How does an antibody grip a surface crowded with charged and polar side chains? Across the helices and strands of this site, such groups are interspersed with a few nonpolar ones, and burying them means replacing the hydrogen bonds they make with water. The target is the NIF system FeS cluster assembly NifU C-terminal domain-containing protein from a Cryomorphaceae bacterium.

Target sequence: MLVNSLHERIEKALDEVRPFLANDGGDVSFERIDGDTVEVKFHGSCVGCNVSDFTLKGGIETTVLKYAPEIKRVIAVKA

Starting antibody Fv: VH: QVQLQQSGTELVMPGASVKMSCKASGYTSTSYYMHWVKQRPGQGLEWIGSIRTRVLKTSHNEKFKGKATLTVDESSSTAYMQLSSLTSEDSAVYFCSRSYSKRSGFPYWGQGTSVTVSS VL: DIVLTQSPAILSVSPGERVSFSCRASQNVGGFLHWYQQRTNESPRLIIKYAKNLLSGIPSRFSGSGSGTDFTLSINSVESEDIADYYCQQTYGSPLTFGGGTKLELK

A model of the two together, with the target as the first chain:
């Protein structure tokens, strides 16, 4: 996979989940790739709540791994 | 809180160029899109283009390709737009706007920069 | 380009009335349709994203609905501060495009 292709696939994965985050007043930004780990940042009303942790593991990570199977983890960095 | 402060009013001659700025404050995230939107007096909104930080990749409305040049100085959190070969059709208010995604709508807006091209 | 057609061009209503704004896309944009309010001499303000999601701080009298090609913004009881121009925007395809706007005014 090309480097631009990985970054684009991650953004596509995030765009797929953004409407669901918006239902709860939240949003997510891509911050960086660190090895096989993607770092994201949550914004809006879901910052620092258990809902965002659950969404990260059950929704965002699954979606990112679907579009970018070379990624192993997605973690949230502090806003 | 995020604030976008745009540079001041421009009064320019036909054929000249103008470069306007959009400075972000109250924010430290470096991964975002800056969008530029044109609004002629009494008229609607027109997307000019967007620039994504870090990779500095731009996308333009084809109508503005060659007219508008988008850049970002990440060290100062300032985005710029240069308009070239100005005509009366370029007289408008130009807004910058910031989002985390090109597809999410534009939640943060500057106050606008008014450009008047003299006849 | 994806054309967004807003109708009517002008809505004239009395305070307290329900009003609806129409936005029709020339092709399917899914849910990537957003609504903006712009008062005279102000910047646009995002009020609804993804067709139906109200932004924080926007009064609950505003609502959005639709998907695909037909979208509606509604105000269930218009207040004087709602007097503004309203624009829809699609972010499904490039170029990003706005509708021509609907002006809300008082009778």
């Amino acid at each position: 996979m090309l480097v631009n292709s990985l970054h684009e696939r991650i953004e596509k994965a995030l765009d797929e989940v953004r409407p669901f985050l918006a239902n709860d007043g939240g949003d997510v930004s891509f911050e960086r790739i660190d090895g096989d780990t993607v770092e994201v940042k949550f914004h809006g009303s879901c910052v620092g709540c258990n809902v965002s942790d659950f969404t990260l593991k059950g929704g965002i990570e699954t979606t990112v791994l679907k579009y970018a199977p070379e990624i192993k983890r997605v973690i949230a960095v502090k806003a | 809180q995020v604030q976008l402060q745009q540079s001041g009013t421009e009064l320019v001659m036909p054929g000249a160029s103008v470069k306007m700025s959009c400075k972000a404050s109250g924010y430290t995230s470096t991964s975002y899109y800056m969008h530029w939107v044109k609004q002629r007096p009494g008229q609607g909104l027109e997307w000019i283009g967007s620039i994504r930080t870090r990779v500095l990749k731009t996308s333009h409305n084809e109508k503005f390709k060659g007219k508008a040049t988008l850049t970002v100085d990440e060290s100062s959190s300032t985005a710029y737009m240069q308009l070239s070969s100005l005509t009366s059709e370029d007289s408008a208010v130009y807004f910058c706007s910031r989002s985390y995604s090109k597809r999410s709508g534009f939640p943060y807006w500057g106050q606008g920069t008014s450009v008047t091209v003299s006849s | 380009d994806i054309v967004l057609t807003q109708s009517p061009a002008i809505l004239s209503v009395s305070p307290g009335e329900r009003v609806s704004f129409s936005c029709r896309a020339s092709q399917n944009v899914g849910g990537f349709l957003h609504w903006y309010q712009q008062r005279t001499n102000e910047s646009p303000r995002l009020i609804i994203k993804y067709a139906k999601n109200l932004l924080s701080g926007i009064p609950s009298r505003f609502s959005g609905s639709g998907s695909g090609t037909d979208f509606t913004l509604s105000i269930n009881s218009v207040e004087s501060e709602d007097i503004a121009d309203y624009y829809c925007q699609q972010t499904y395809g490039s170029p990003l495009t706005f509708g021509g706007g609907t002006k809300l005014e008082l009778k």

All structures and outcomes here come from prediction, with no affinity ever measured. Residues are numbered sequentially along each chain, without an antibody numbering scheme. The starting Fv, the first running best, cannot be placed reliably on the target.

## Trial 1: R54N and S101N

Heavy-chain R54N in CDR-H2 and S101N in CDR-H3 are together predicted to be deleterious. Neither this variant nor the start has a dependable binding mode, so contacts cannot explain the difference. The start remains the running best.

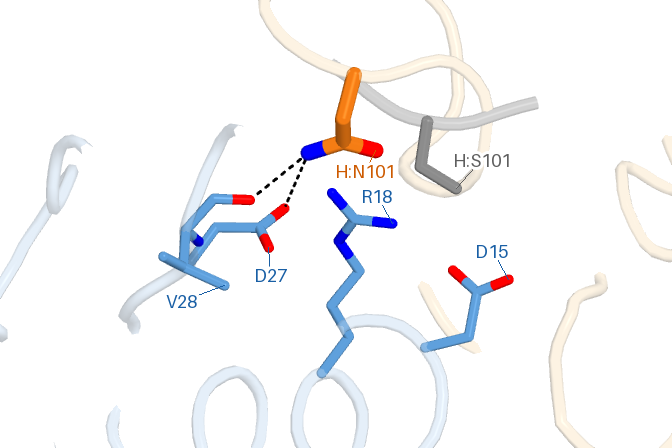
Heavy-chain S101N, with the old side chain in gray, the new one in orange, and target Asp15, Arg18, Asp27 and Val28 in blue. Each close-up shows one of several predicted models, with close polar atoms joined by dashes; the discussion ignores those that don't recur across predictions.

## Trial 2: R54Y

With heavy-chain R54Y alone, computed binding goes up. A defined pose emerges, with Tyr54 lying against target His7 and Phe30. An aromatic ring plausibly suits these neighbours better than a flexible, charged arginine. The substitution is carried forward.

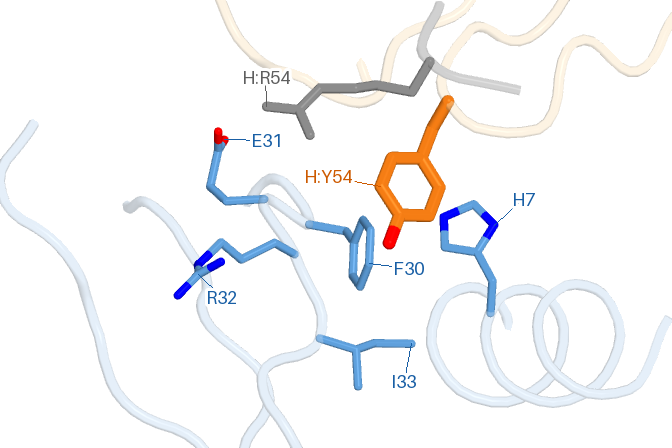
Heavy-chain R54Y beside target His7, Phe30, Arg32 and Ile33.

## Trial 3: Y50I

Light-chain Y50I, in CDR-L2, is expected to hurt. Tyr50 covers Arg18, Pro19 and Ala22 on a target helix, whereas the isoleucine variant has no reliable placement. A shorter, branched side chain may be unable to span that patch. Tyrosine stays.

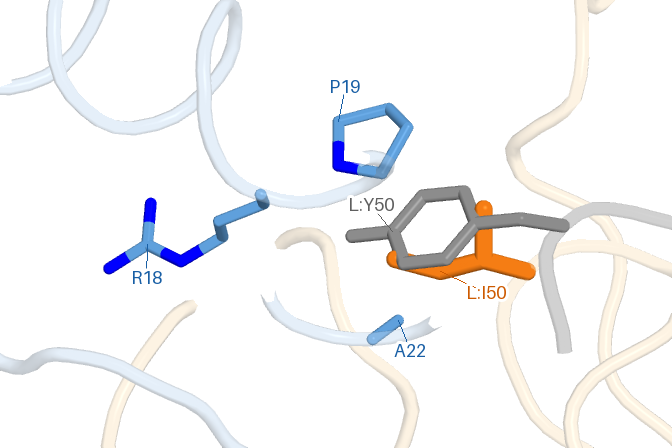
Light-chain Y50I with target Arg18, Pro19 and Ala22.

## Trial 4: T30I and S101H

Combining heavy-chain T30I in CDR-H1 with S101H sends computed binding sharply down. In the running best, Thr30 hydrogen-bonds with target Glu31, while Ser101 bonds to target Asp15 and rests against Arg18. The variant's pose is uncertain. Either hydroxyl could be missed, or histidine may be too bulky; neither substitution is kept.

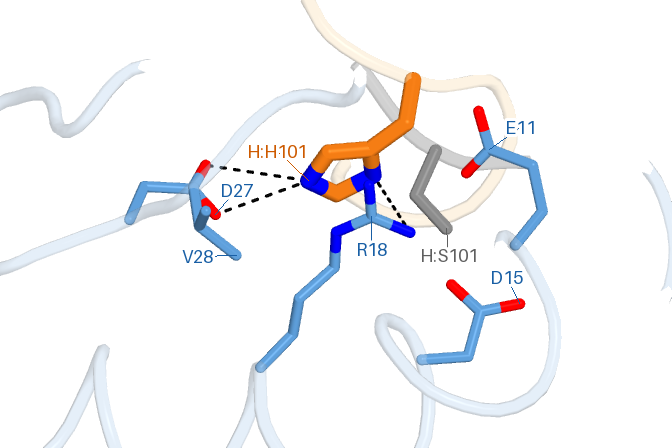
Heavy-chain S101H among target Glu11, Asp15, Arg18 and Asp27.

## Trial 5: S31N and Y50Q

The variant with heavy-chain S31N in CDR-H1 and light-chain Y50Q is expected to be a much weaker binder. Beforehand, Ser31 touches target Phe30 and Tyr50 covers the helix; afterwards, no trustworthy pose remains. Losing the ring is a possible cause, as in trial 3, but S31N may contribute. Both are dropped.

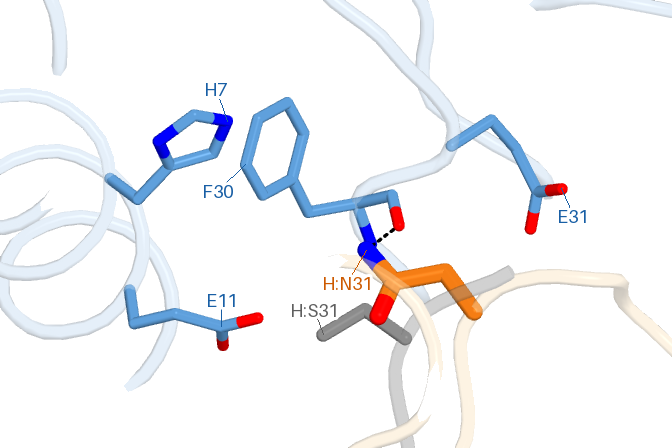
Heavy-chain S31N near target His7, Glu11, Phe30 and Glu31.

## Trial 6: Y54R and Y100W

Heavy-chain Y54R with Y100W in CDR-H3 is predicted to be strongly deleterious. The pair removes the ring facing target His7 and Phe30, along with a tyrosine that contacts target Ser29 and hydrogen-bonds to His43. The complex becomes ill-defined. Since Y54R undoes an earlier gain, the tryptophan cannot be judged separately. Both tyrosines stay.

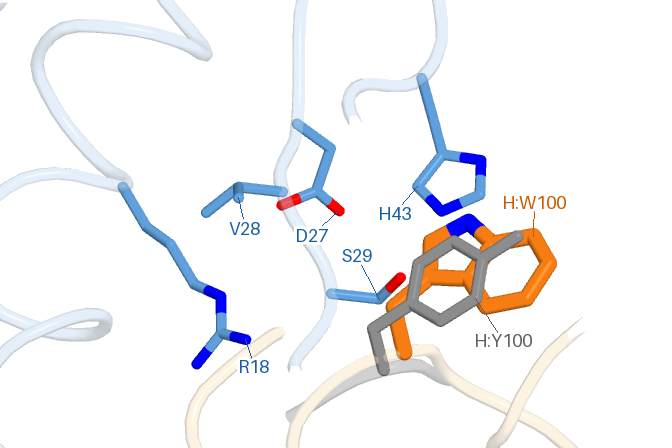
Heavy-chain Y100W with target Asp27, Ser29 and His43.

## Trial 7: K57Y

Heavy-chain K57Y, in CDR-H2, is predicted to be neutral. Lys57 forms a salt bridge with target Glu8, while Tyr57 finds no lasting partner. That ion pair may add little here, perhaps because water solvates the separated charges well. The running best keeps lysine.

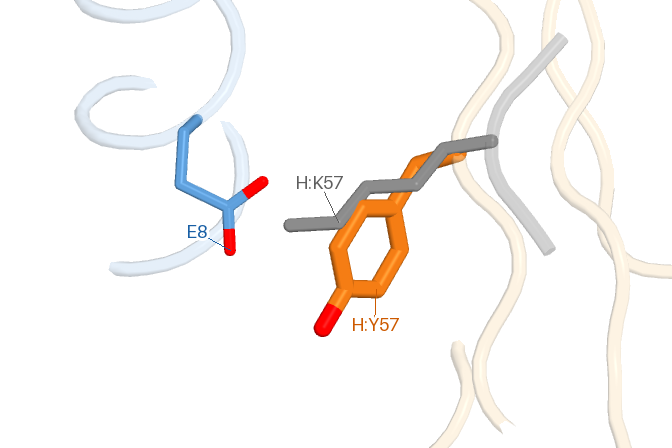
Heavy-chain K57Y and target Glu8.

## Trial 8: S29F

Computed binding goes down with heavy-chain S29F in CDR-H1. The serine hydrogen-bonds to target Ser29 and Glu31. Phenylalanine makes no persistent contact, and neighbouring heavy-chain Thr30 loses the bond from its backbone to Glu31. A small polar side chain apparently helps hold this loop against the strand, and serine is retained.

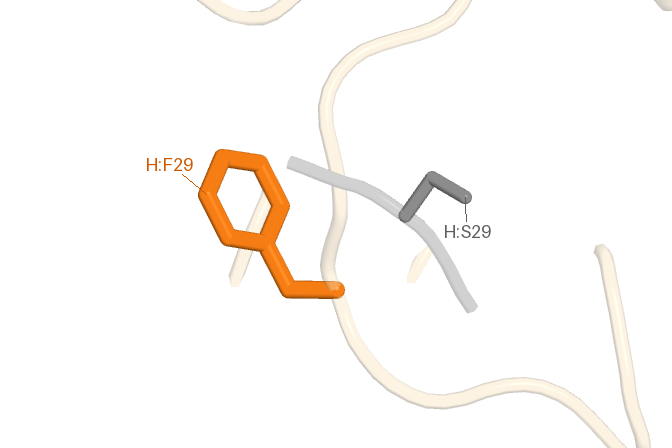
Heavy-chain S29F, with the old binder laid onto the new pose and no target residue close enough to draw.

## Trial 9: R52F and V55T

Heavy-chain R52F and V55T, both in CDR-H2, are together expected to help. Arg52 touches target His7 and pairs with Glu8; Phe52 gives up the salt bridge but reaches Phe30 as well as His7. Thr55, like the valine, sits against target Asn4 and His7.

Nearby, heavy-chain Ser31 meets target Glu31 and gains a hydrogen bond to its backbone as heavy-chain Thr30 loses one, and heavy-chain Tyr54 loses touch with His7. Aromatic packing by Phe52 is an attractive explanation, but neither substitution is tested alone. Both enter the running best.

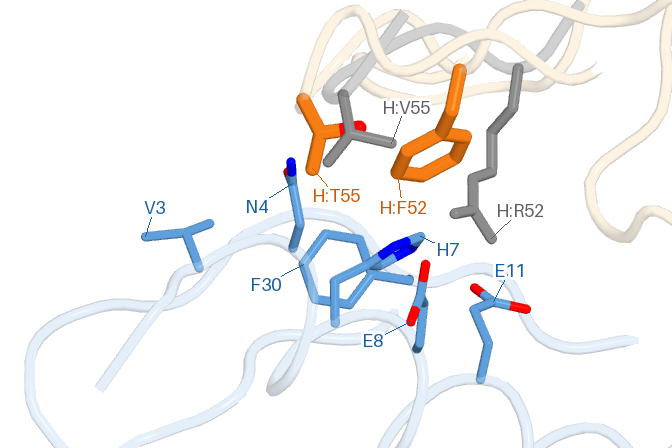
Heavy-chain R52F and V55T with target Asn4, His7, Glu8 and Phe30.

## Trial 10: S101M and K49A

Heavy-chain S101M with the light-chain framework substitution K49A is expected to hurt considerably. Methionine trades serine's hydrogen bonds to target Asp15 and Arg18 for packing against Glu11, Leu14, Arg18 and Ser29. Ala49 loses lysine's glancing contact with target Ala22 and Asp27.

Heavy-chain Tyr33 gains bonds to target His7 and Glu11, but heavy-chain Thr55 leaves Asn4 and His7, and light-chain Tyr50 leaves Pro19. The longer side chain may unsettle the interface, although K49A could share responsibility. Neither is kept.

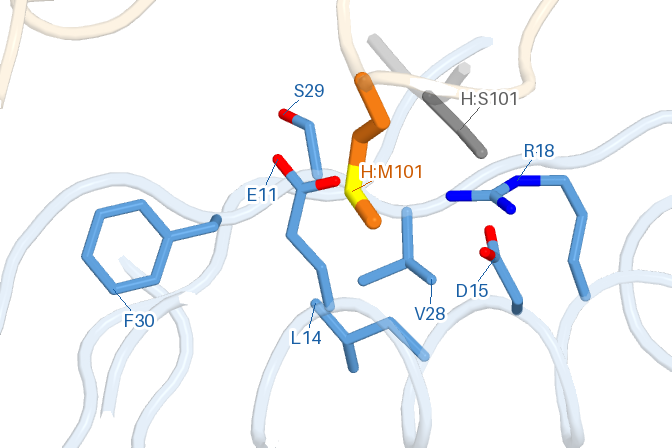
Heavy-chain S101M among target Glu11, Leu14, Asp15, Arg18 and Ser29.

## Trial 11: Y54W and T55F

With heavy-chain Y54W and T55F, computed binding goes down steeply. Trp54 still lies against target Phe30 and Arg32 but lacks tyrosine's hydrogen bond to the Ile33 backbone. Phe55 keeps target His7 and exchanges Asn4 for Val3, while light-chain Asn53 loses its bond to target Asn23. Added bulk, lost hydrogen bonds or both may be responsible. The running best is unchanged.

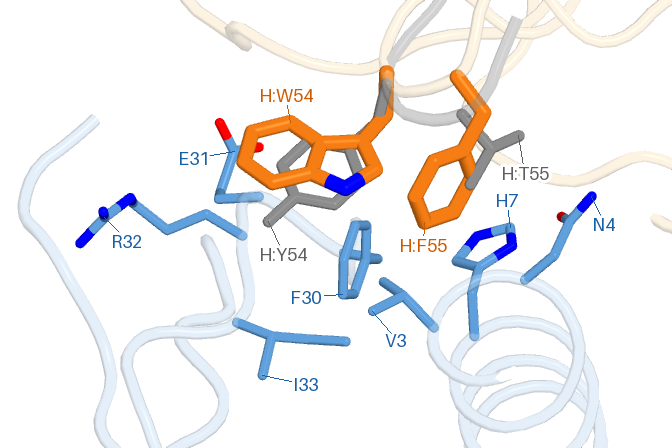
Heavy-chain Y54W and T55F with target Val3, Asn4, His7, Phe30, Arg32 and Ile33.

## Trial 12: Y50N

Light-chain Y50N is predicted to be highly deleterious. Asparagine reaches only target Ala22, giving up Arg18 and Pro19. Heavy-chain Ser101 also loses its bond to target Asp15 and its packing with Arg18, and light-chain Asn53 no longer bonds to target Asn23. The tyrosine ring seems to support neighbouring contacts as well as its own, and it stays.

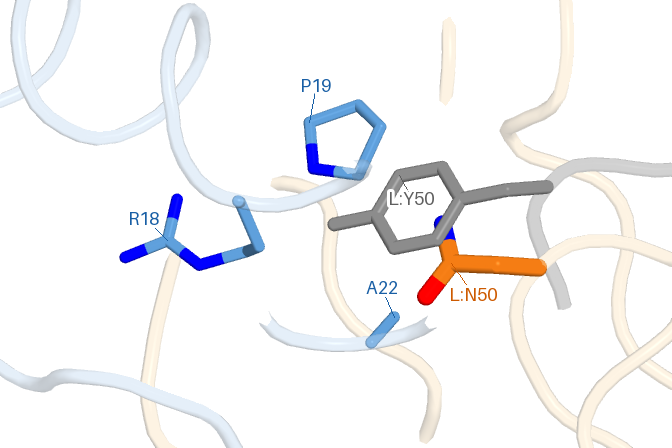
Light-chain Y50N beside target Arg18, Pro19 and Ala22.

## Trial 13: F52Y and Y50E

An Fv carrying heavy-chain F52Y and light-chain Y50E is expected to be a far weaker binder. The pose with Phe52 on target His7 and Phe30, and Tyr50 on the helix, gives way to an uncertain one. Removing the light-chain ring fits the earlier losses, leaving the effect of the added heavy-chain hydroxyl unknown. The pair is discarded.

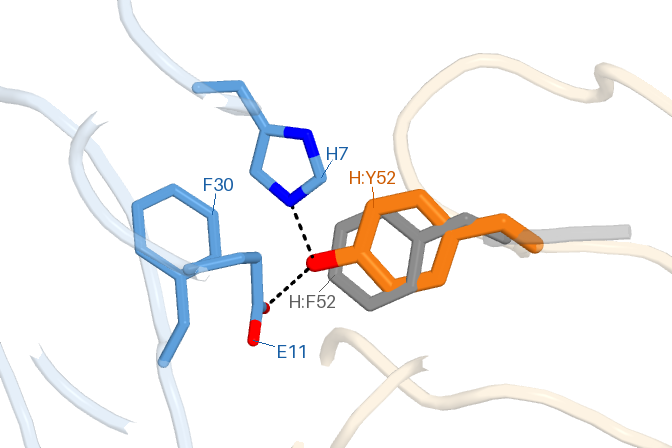
Heavy-chain F52Y with target His7, Glu11 and Phe30.

## Trial 14: F32W and N53V

Light-chain F32W in CDR-L1 and N53V in CDR-L2 are jointly predicted to be beneficial. Where Phe32 only grazes target Asp15, the larger indole packs against it. Val53 keeps contact with target Ala22 but gives up the hydrogen bond to Asn23. Fuller packing may outweigh that bond, though the contributions cannot be separated. Both are carried forward.

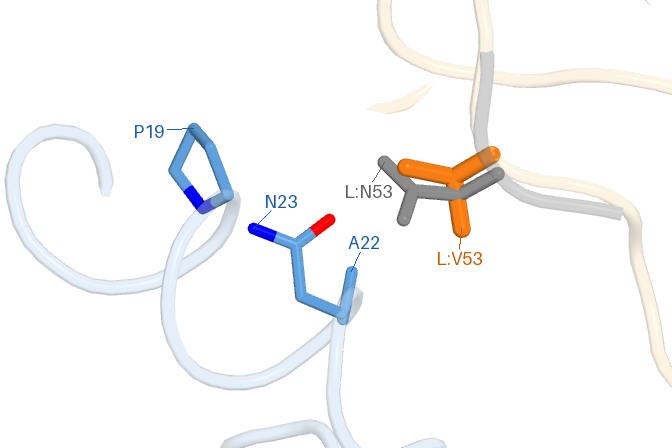
Light-chain N53V near target Pro19, Ala22 and Asn23.

## Trial 15: K57Y and Y100I

Heavy-chain K57Y with Y100I is expected to hurt. Tyr57 replaces the salt bridge to target Glu8 with a hydrogen bond and adds contact with His7. Ile100 still touches target Asp27, Ser29 and His43 but loses the hydrogen bond to His43.

Elsewhere in the heavy chain, Tyr33 gains bonds to target His7 and Glu11, Thr30 loses its bonds to target Glu31, and Ser31 leaves target Phe30. K57Y alone is predicted to be neutral, which points toward Y100I, although that comparison uses an earlier running best. Neither is adopted.

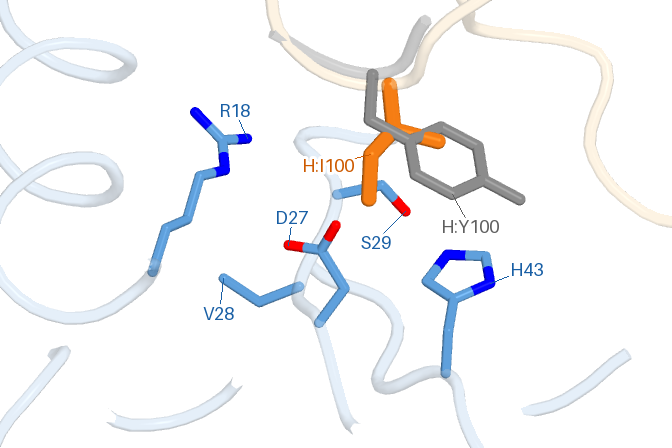
Heavy-chain Y100I with target Asp27, Ser29 and His43.

## Trial 16: T30I and W32F

Heavy-chain T30I with light-chain W32F brings computed binding down. Ile30 touches target Glu31 and preserves the bond made by its own backbone, but cannot replace the one from threonine's hydroxyl. Phe32 again only skims target Asp15. Either loss could matter, and the running best stands.

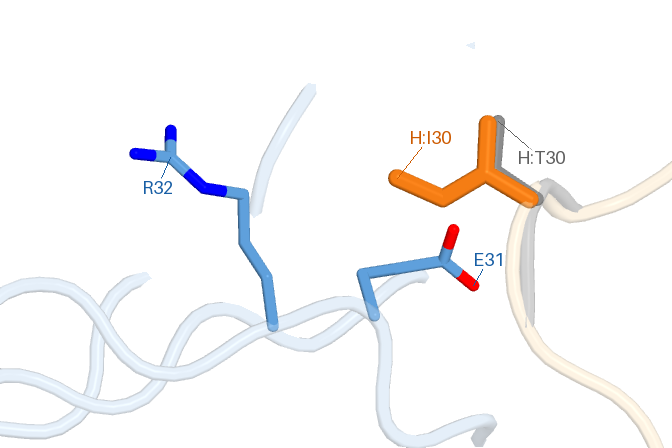
Heavy-chain T30I beside target Glu31 and Arg32.

## What the predictions favor

The overall best comes from trial 14 and carries heavy-chain R52F, R54Y and V55T with light-chain F32W and N53V. It is expected to be a much stronger binder than the start, with moderate confidence in its modelled interface.

Its sequence: VH: QVQLQQSGTELVMPGASVKMSCKASGYTSTSYYMHWVKQRPGQGLEWIGSIFTYTLKTSHNEKFKGKATLTVDESSSTAYMQLSSLTSEDSAVYFCSRSYSKRSGFPYWGQGTSVTVSS VL: DIVLTQSPAILSVSPGERVSFSCRASQNVGGWLHWYQQRTNESPRLIIKYAKVLLSGIPSRFSGSGSGTDFTLSINSVESEDIADYYCQQTYGSPLTFGGGTKLELK

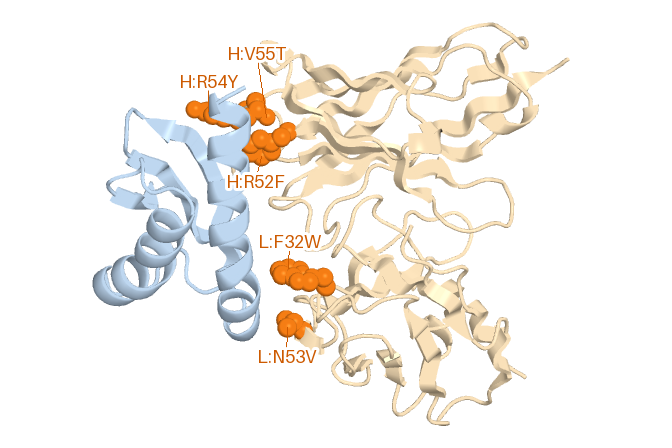
The whole final complex, with the target pale blue, the binder pale orange and side chains that differ from the start as orange spheres.

The predictions favor aromatic rings over the target's His7 and Phe30 patch and along its helix from Asp15 to Ala22. Heavy-chain Tyr54, which also bonds to the target Ile33 backbone, and light-chain Tyr50 have the clearest support. Heavy-chain Phe52 with Thr55, and light-chain Trp32 with Val53, are supported only as pairs.

Around those rings, the models favor hydroxyl groups: heavy-chain Ser29, Thr30 and Ser31 along target Glu31, heavy-chain Ser101 at target Asp15 and Arg18, and heavy-chain Tyr100 at target His43. Of these, only Ser29 is tested alone. Salt bridges to target Glu8 appear more dispensable.

The predictions argue against replacing light-chain Tyr50 with a smaller, nonaromatic residue or trading the small hydroxyl side chains for bulky ones. They also disfavor enlarging heavy-chain Tyr54 and Thr55 together. On this surface, new packing is not always expected to repay the hydrogen bonds it displaces.